The binder covered a mixed surface on a PfkB family carbohydrate kinase from an unclassified Paraclostridium: an exposed strand edge, flanked by largely hydrophobic helices. The first strand of this 65-residue minibinder paired with that edge through backbone hydrogen bonds, while the rest of its sheet lay on one side and its helix on the other. All structures and binding effects here were model predictions, and experiments might show otherwise.

Target sequence: MVSNFIDNNKSSLVVVDPVMGDDGDLYPIFDNEMCNKIKSLVQKSDIVTPNLTEALILIGENLNNTNLNESNLVNIAKQVSNLGPSKVVITGIKIKDYIYNLSFDKNLDEAYFTSSPFNNISYSGTGDIFTSILTGMILNGHSLKNSVIKANNFISNVISYTSKFDTDRNDGVMFEMFLNELTN

Starting binder: REVIIIGPSRDGRIVALVISDDGVSVFTDDGDDDFDDLDDEFLQSALLVAAVGFPELLRFFRRRR

A model of the two together, with the target as the first chain:
């Protein structure tokens, strides 16, 4: 049904957040049928935003066989892009004390890494916020690189603000007071 | 302009969130198209996409509080 909707609306910008798993494992609720549906939707997308585990699932690899260096990560992003989407962002790449996001734009043959210190604080739903800001920026004609930079800066600001309060991390970040940063 | 944001919901459905100048709509594989019944993450996504790309839609989100 969703796949047919995409086919009937080909002038739309199609963004897939291929939520399937993390840290080398599938989430318990996902089975092969659901993963196959997600893979088929990725093939029809313009932009895909997997974490590293999800990117590896999409291309048929696993984390244990993957050396996490710049060249291999860019090659993973290119393989994901070859499935369909010209724009790929691999999120949440943890290396030592940093978290990286890798963006790849096939039309520009351009890869770009953002980084943030990993401070052992994580909030639920930050990936969805990242994808949403990225989407709006692309829709407005911004490059993938600049869109990832903007989204990363927004997330950093809302995490810094939220961390000043004693909140449940599963409730996500306080982002509503920052909406002015996204609008004119 | 129109954007389609696709992802699974927590209950295992595939959800398509459709955002344009005309508003926000929802399409699912099981035919549930009521935006009010979606996970909070889709509401957040719609709000943020509207803030960046369709700012006139922000008024509709204030009314849903």
């Amino acid at each position: 049904m969703v796949s047919n909707f995409i086919d009937n609306n080909k002038s739309s910008l199609v963004v897939v957040d291929p939520v399937m798993g993390d840290d080398g494992d599938l989430y318990p609720i996902f089975d092969n049928e659901m993963c196959n549906k997600i893979k088929s939707l990725v093939q029809k997308s313009d932009i895909v935003t997997p974490n590293l585990t999800e990117a590896l699932i999409l291309i048929g690899e696993n984390l244990n066989n993957t050396n996490l260096n710049e060249s291999n990560l860019v090659n993973i992003a290119k393989q994901v892009s070859n499935l369909g989407p010209s724009k790929v962002v691999i999120t949440g790449i943890k290396i030592k004390d940093y978290i990286y996001n890798l963006s790849f734009d096939k039309n520009l043959d351009e890869a770009y890494f953002t980084s943030s210190p990993f401070n052992n604080i994580s909030y639920s739903g930050t990936g969805d916020i990242f994808t949403s800001i990225l989407t709006g920026m692309i829709l407005n004609g911004h490059s993938l690189k600049n869109s990832v930079i903007k989204a990363n800066n927004f997330i950093s600001n809302v995490i810094s603000y939220t961390s000043k309060f004693d909140t449940d991390r599963n409730d996500g970040v306080m982002f509503e007071m920052f909406l002015n940063e996204l609008t004119n | 302009r129109e954007v389609i944001i696709i992802g699974p919901s927590r209950d295992g459905r595939i959800v398509a969130l459709v955002i344009s100048d005309d508003g926000v709509s929802v399409f699912t594989d099981d035919g549930d198209d009521d935006f009010d019944d979606l996970d909070d993450e889709f509401l957040q996504s719609a709000l943020l996409v509207a803030a960046v790309g369709f700012p006139e839609l922000l008024r509709f989100f204030r009314r849903r509080r």

Each design added swaps to the running best, initially the starting binder. Residues belong to the binder unless marked as the target's.

## Design 1: Loop and third strand

The model predicted impaired binding for D11->R + F27->L. Loop position 11 made no lasting contact in either form. F27 had rested against target F5, and leucine reached target M1 and V2 as well. Losing an aromatic pairing may have outweighed that wider reach, although the charge reversal could also have mattered.

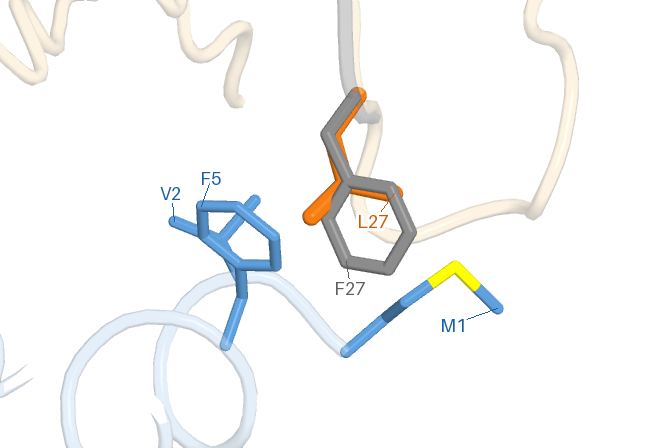
F27->L beside target M1, V2 and F5, with the old side chain gray, the new one orange and target residues blue. These views use one predicted model apiece and draw its polar contacts as dashes; the description keeps to bonds found in a majority of the models.

## Design 2: Second strand and helix

Once V18->I + A51->Y was introduced, the predicted interaction stayed about the same. Position 18 still met target F5. Tyrosine traded alanine's contact with target L182 for target L179 and T183, while L47 left target F175. The added bulk seemed only to redistribute the packing, and neither swap was kept.

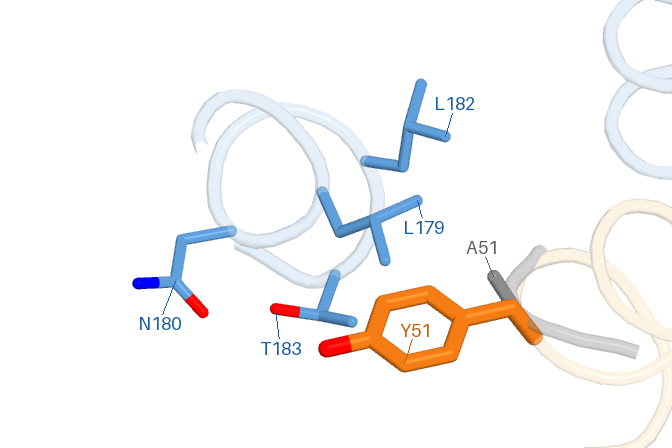
A51->Y beside target L179, N180, L182 and T183.

## Design 3: Along the pairing strand

Carrying E2->K + I5->A, the binder was expected to attach less firmly. Lysine preserved the backbone pairing but moved its side-chain hydrogen bond from target S12 to target N9. Alanine lost isoleucine's packing against target T135 and only grazed target V15. Either change could have been responsible.

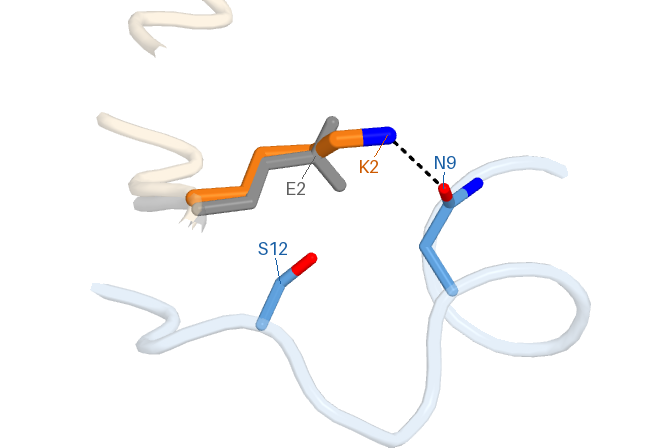
E2->K beside target N9 and S12.

## Design 4: The end of the first strand

For P8->R + R10->K, the computed change in binding was a decrease. Proline had lain against target V19 and F30. Arginine hydrogen-bonded to the backbone of target V19 but left target F30, and position 10 lost a faint touch on target I29. Despite new packing elsewhere, this hydrophobic spot may have suited proline better than a charged chain.

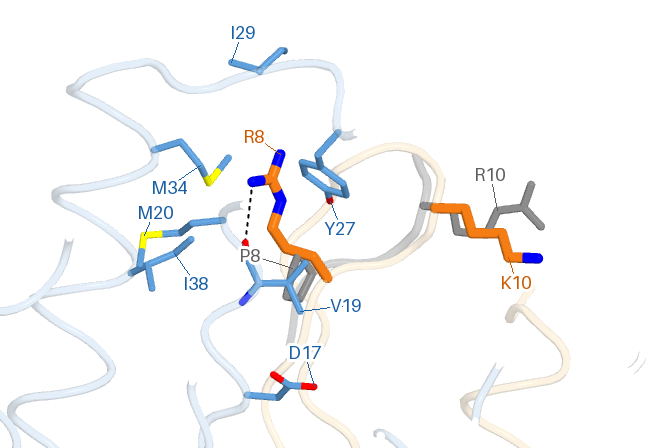
P8->R + R10->K near target D17, V19, Y27 and I29.

## Design 5: An amide and a valine

With E2->Q + I6->V, the target was predicted to be held about as tightly. Glutamine added a hydrogen bond to target N9. Valine kept target V2 but no longer reached target I6 or V16, while the binder's I4 picked up target I6, perhaps compensating. The running best stayed unchanged.

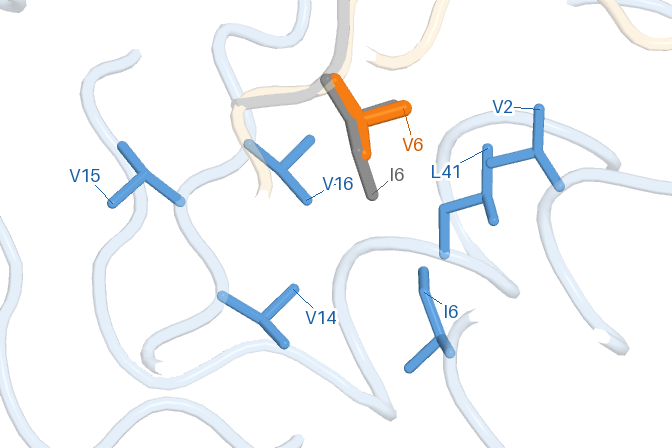
Binder I6->V among target V2, I6, V14 and V16.

## Design 6: Two basic side chains

The model predicted severely impaired binding for I6->R + D29->K. It could not place the binder reliably, so no new contacts could be read. Previously, the binder's I6 had nestled among target V2, I6 and V16, and D29 had hydrogen-bonded to the backbone of target V2. Burying a charge in that hydrophobic cluster was a plausible cause, though it was not tested alone.

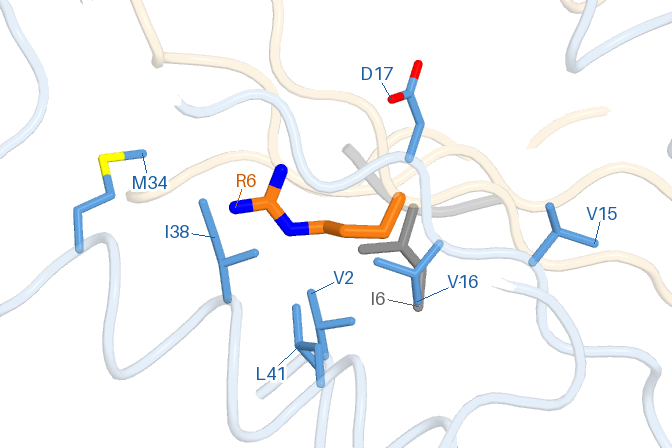
Binder I6->R with target V2, V16, M34, I38 and L41.

## Design 7: Two hydroxyl groups

Once I4->Y + V52->T was introduced, the modelled interaction weakened. On the pairing strand, tyrosine added target N9 and V14, but the binder's I6 lost target V16. On the helix, threonine exchanged target M137 for target I133, and both it and R1 lost hydrogen bonds to target N140. Crowding at the strand or polarity in a hydrophobic patch could have explained the decline.

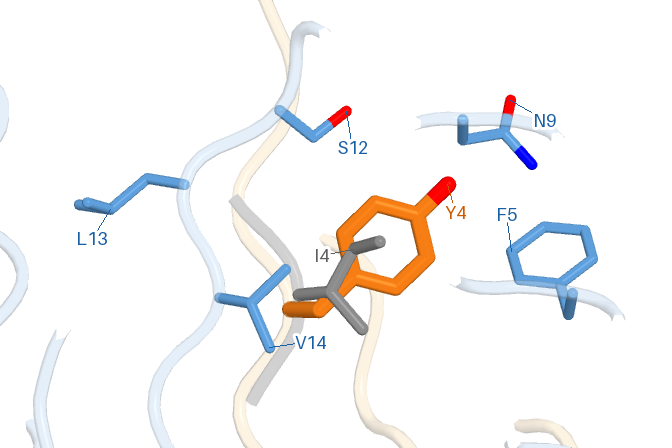
I4->Y beside target F5, N9, S12 and V14.

## Design 8: First and third strands

Carrying I6->V + T28->D, the binder was expected to attach about as firmly. Valine again retained the backbone pairing and target V2, while position 28 only brushed target M1 and V2 before and after. Neither swap was kept, but position 6 again appeared to tolerate a smaller hydrophobic residue.

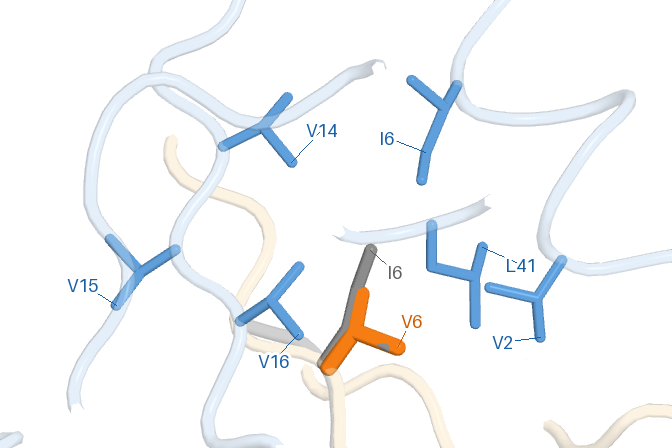
Binder I6->V with target V2, I6, V15 and L41.

## Design 9: Neighbours on the helix

For Q44->R + S45->M, the computed change in binding was an increase. Arginine retained glutamine's contact with target F175, reached target I129 and formed a salt bridge with target D128. Methionine gave up serine's hydrogen bond to target S132 and lay against target D128, which no longer had the like charge of E41 close by. Better charge matching and packing probably helped, though neither swap could be credited alone. Both entered the running best.

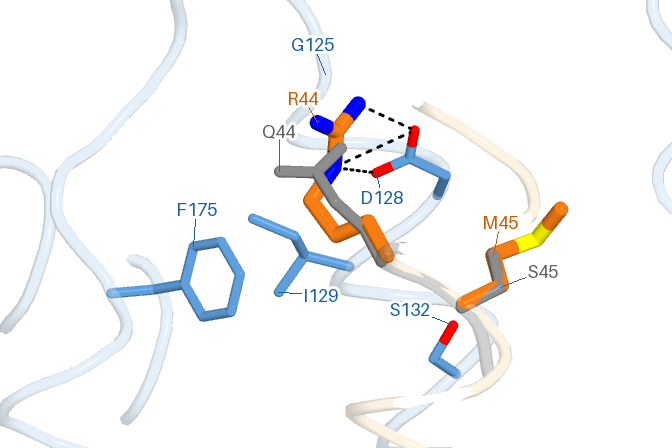
Q44->R + S45->M beside target D128, I129, S132 and F175.

## Design 10: Strand centre and a loop

With I4->D + I5->V + D29->A, the target was predicted to be held more weakly. Aspartate kept the backbone pairing but traded target F5 and S12 for target V14. Valine only skimmed target T135, and alanine lost the hydrogen bond to target V2. Packing by the binder's I6 and A16 also thinned. A charge replacing hydrophobic I4 was a likely contributor.

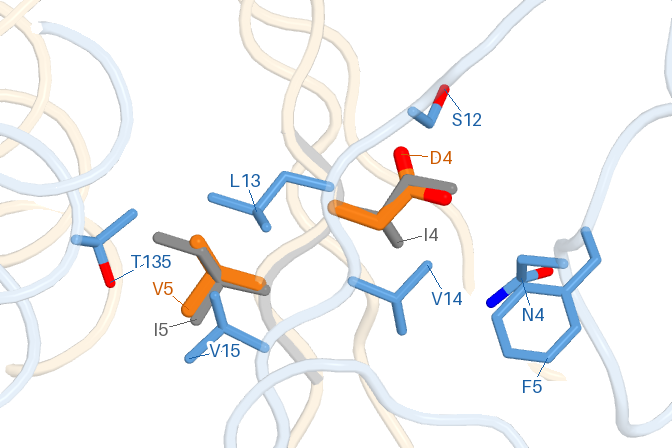
I4->D + I5->V near target F5, S12, V14 and T135.

## Design 11: Strand and helix together

The model predicted essentially unaltered binding for I6->V + R44->M + G53->A. Valine shed the same contacts as before. Methionine kept target I129 and F175 without the salt bridge, and alanine settled against target G136 and L139. Either new packing offset the loss, or the bridge mattered less than the long side chain carrying it. The running best kept R44 and took none of these swaps.

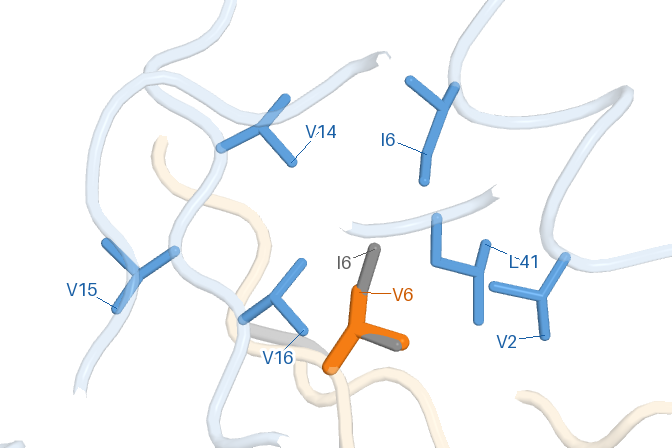
Binder I6->V near target V2, I6, V16 and L41.

## Design 12: Positions 7 and 43

Once G7->R + L43->K was introduced, the modelled interaction strengthened. Glycine had scarcely reached target D17, whereas arginine lay along target D17, V19 and D128 and formed a salt bridge with the last. Position 43 made no lasting contact either way, so a positive charge filling this acidic site was the likelier explanation. Both swaps were carried forward.

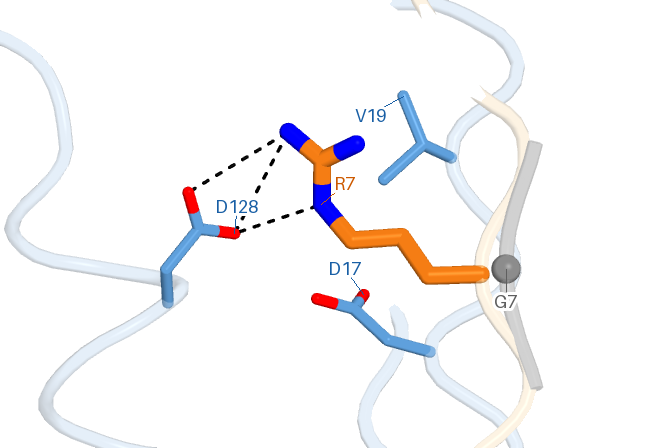
G7->R beside target D17, V19 and D128.

## Design 13: The middle of the helix

Carrying L48->P + V49->N + A51->L, the binder was expected to attach far less firmly. Proline lost target I129, and asparagine lost target T135 while forming hydrogen bonds with target S132. Leucine added target L179 and T183. Because proline lacks the backbone NH needed within a helix, distortion may have compounded the lost hydrophobic packing.

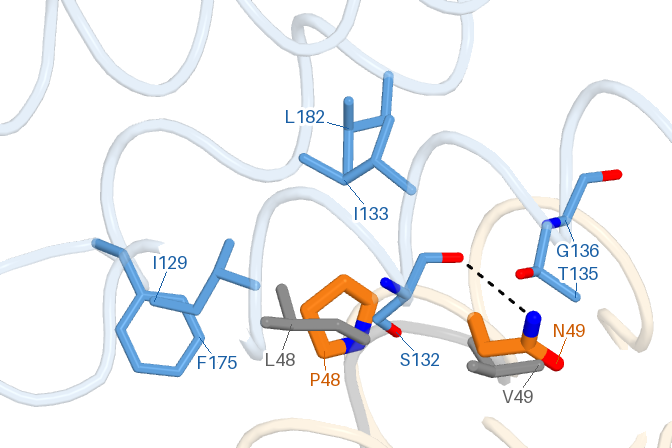
L48->P + V49->N among target I129, S132, T135 and F175.

## Design 14: Small polar side chains

For E41->N + M45->T + A51->T, the computed change in binding was negligible. Asparagine removed a like charge near target D128, T45 exchanged packing there for a side-chain hydrogen bond to target S132, and T51 added target L179. R7 switched its salt bridge from target D128 to target D17. Gains and losses apparently balanced, and the running best stood.

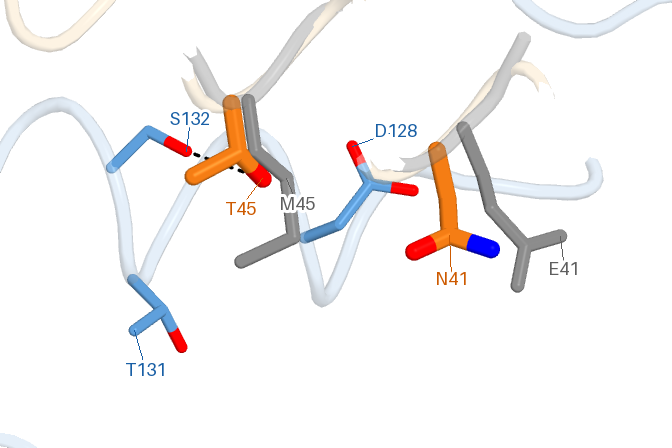
M45->T + E41->N beside target D128, T131 and S132.

## Design 15: Two rings and a leucine

With R7->H + P8->F + G53->L, the target was predicted to be held far more weakly. Histidine replaced the salt bridge with hydrogen bonds to target D17 and D128. Phenylalanine traded target V19 for target M34, and leucine met target G136 and L139. Elsewhere, the binder's I6 and V49 lost packing. Lost charge and added bulk may both have hurt, but the contacts did not fully explain so large a drop.

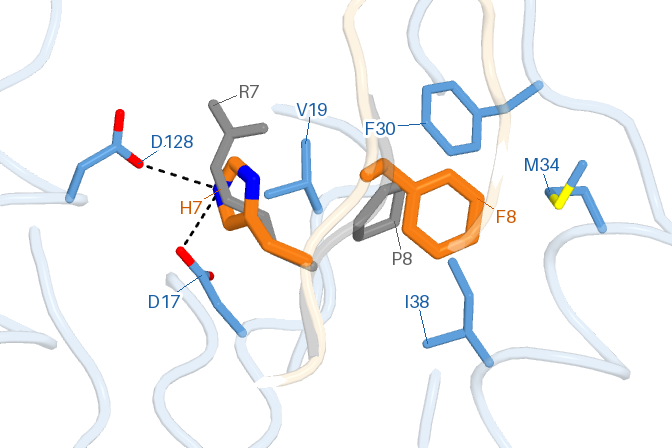
P8->F + R7->H near target D17, V19, F30, M34 and D128.

## Design 16: An isoleucine and two acids

The model predicted little change in binding for F27->I + E41->D + L47->E. Isoleucine kept target F5 and added target V2, so an aromatic ring at position 27 seemed dispensable, leaving the drop in design 1 unexplained. D41 remained a like charge near target D128, and E47 largely withdrew from target F175 and L179. None of the swaps was retained.

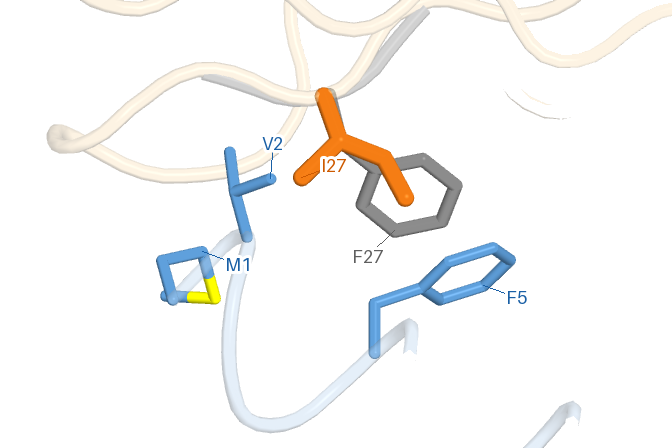
F27->I beside target M1, V2 and F5.

## Design 17: Two valines and a loop proline

Once I5->V + D32->P + L48->V was introduced, the predicted interaction strengthened. V48 kept leucine's contacts with target I129, S132 and F175 and took over target I133 from V52. V5 loosened against target T135, and position 32 still made no lasting contact. A better fit at position 48 or a stiffer loop might have helped, but the contacts did not settle which. All three swaps were kept.

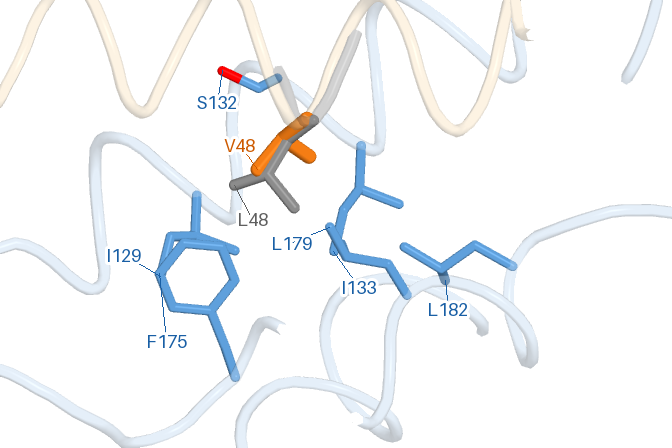
L48->V among target I129, S132, I133 and F175.

## The resulting binder

The overall best was design 17, carrying I5->V + G7->R + D32->P + L43->K + Q44->R + S45->M + L48->V. It had a confidently modelled interface and was predicted to bind far better than the start.

Final binder: REVIVIRPSRDGRIVALVISDDGVSVFTDDGPDDFDDLDDEFKRMALVVAAVGFPELLRFFRRRR

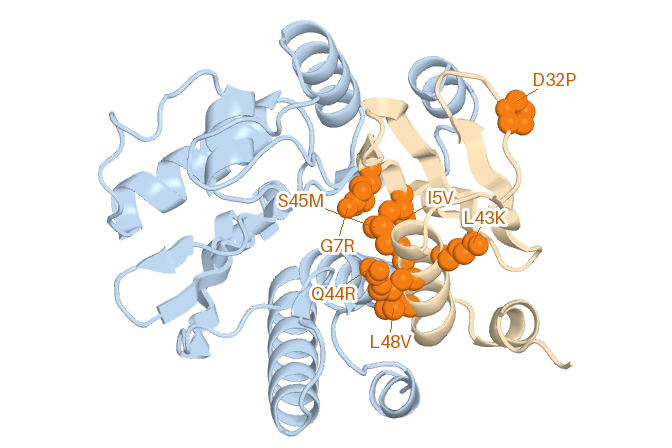
The final complex, with the target pale blue, the binder pale orange and side chains that differ from the start as orange spheres.

The predictions favored a strand whose positions 2, 4 and 6 paired with the backbone of target L13, V15 and D17. Its preferred side chains were isoleucine at 4, isoleucine or valine at 6, and proline at 8 against target V19 and F30. Near target D17 and D128, the better designs carried arginines at 7 and 44, although methionine at 44 was tolerated in combination.

On the helix, the predictions favored compact hydrophobic residues at 48, 49 and 52, covering the target helix from I129 to N140. Positions 41, 45, 47 and 51 appeared more permissive. They argued against charges at 4, 6 or 8, bulky rings at 4 or 8, proline within the helix, and polar residues at 49 or 52. Each of these preferences was inferred from swaps made in groups.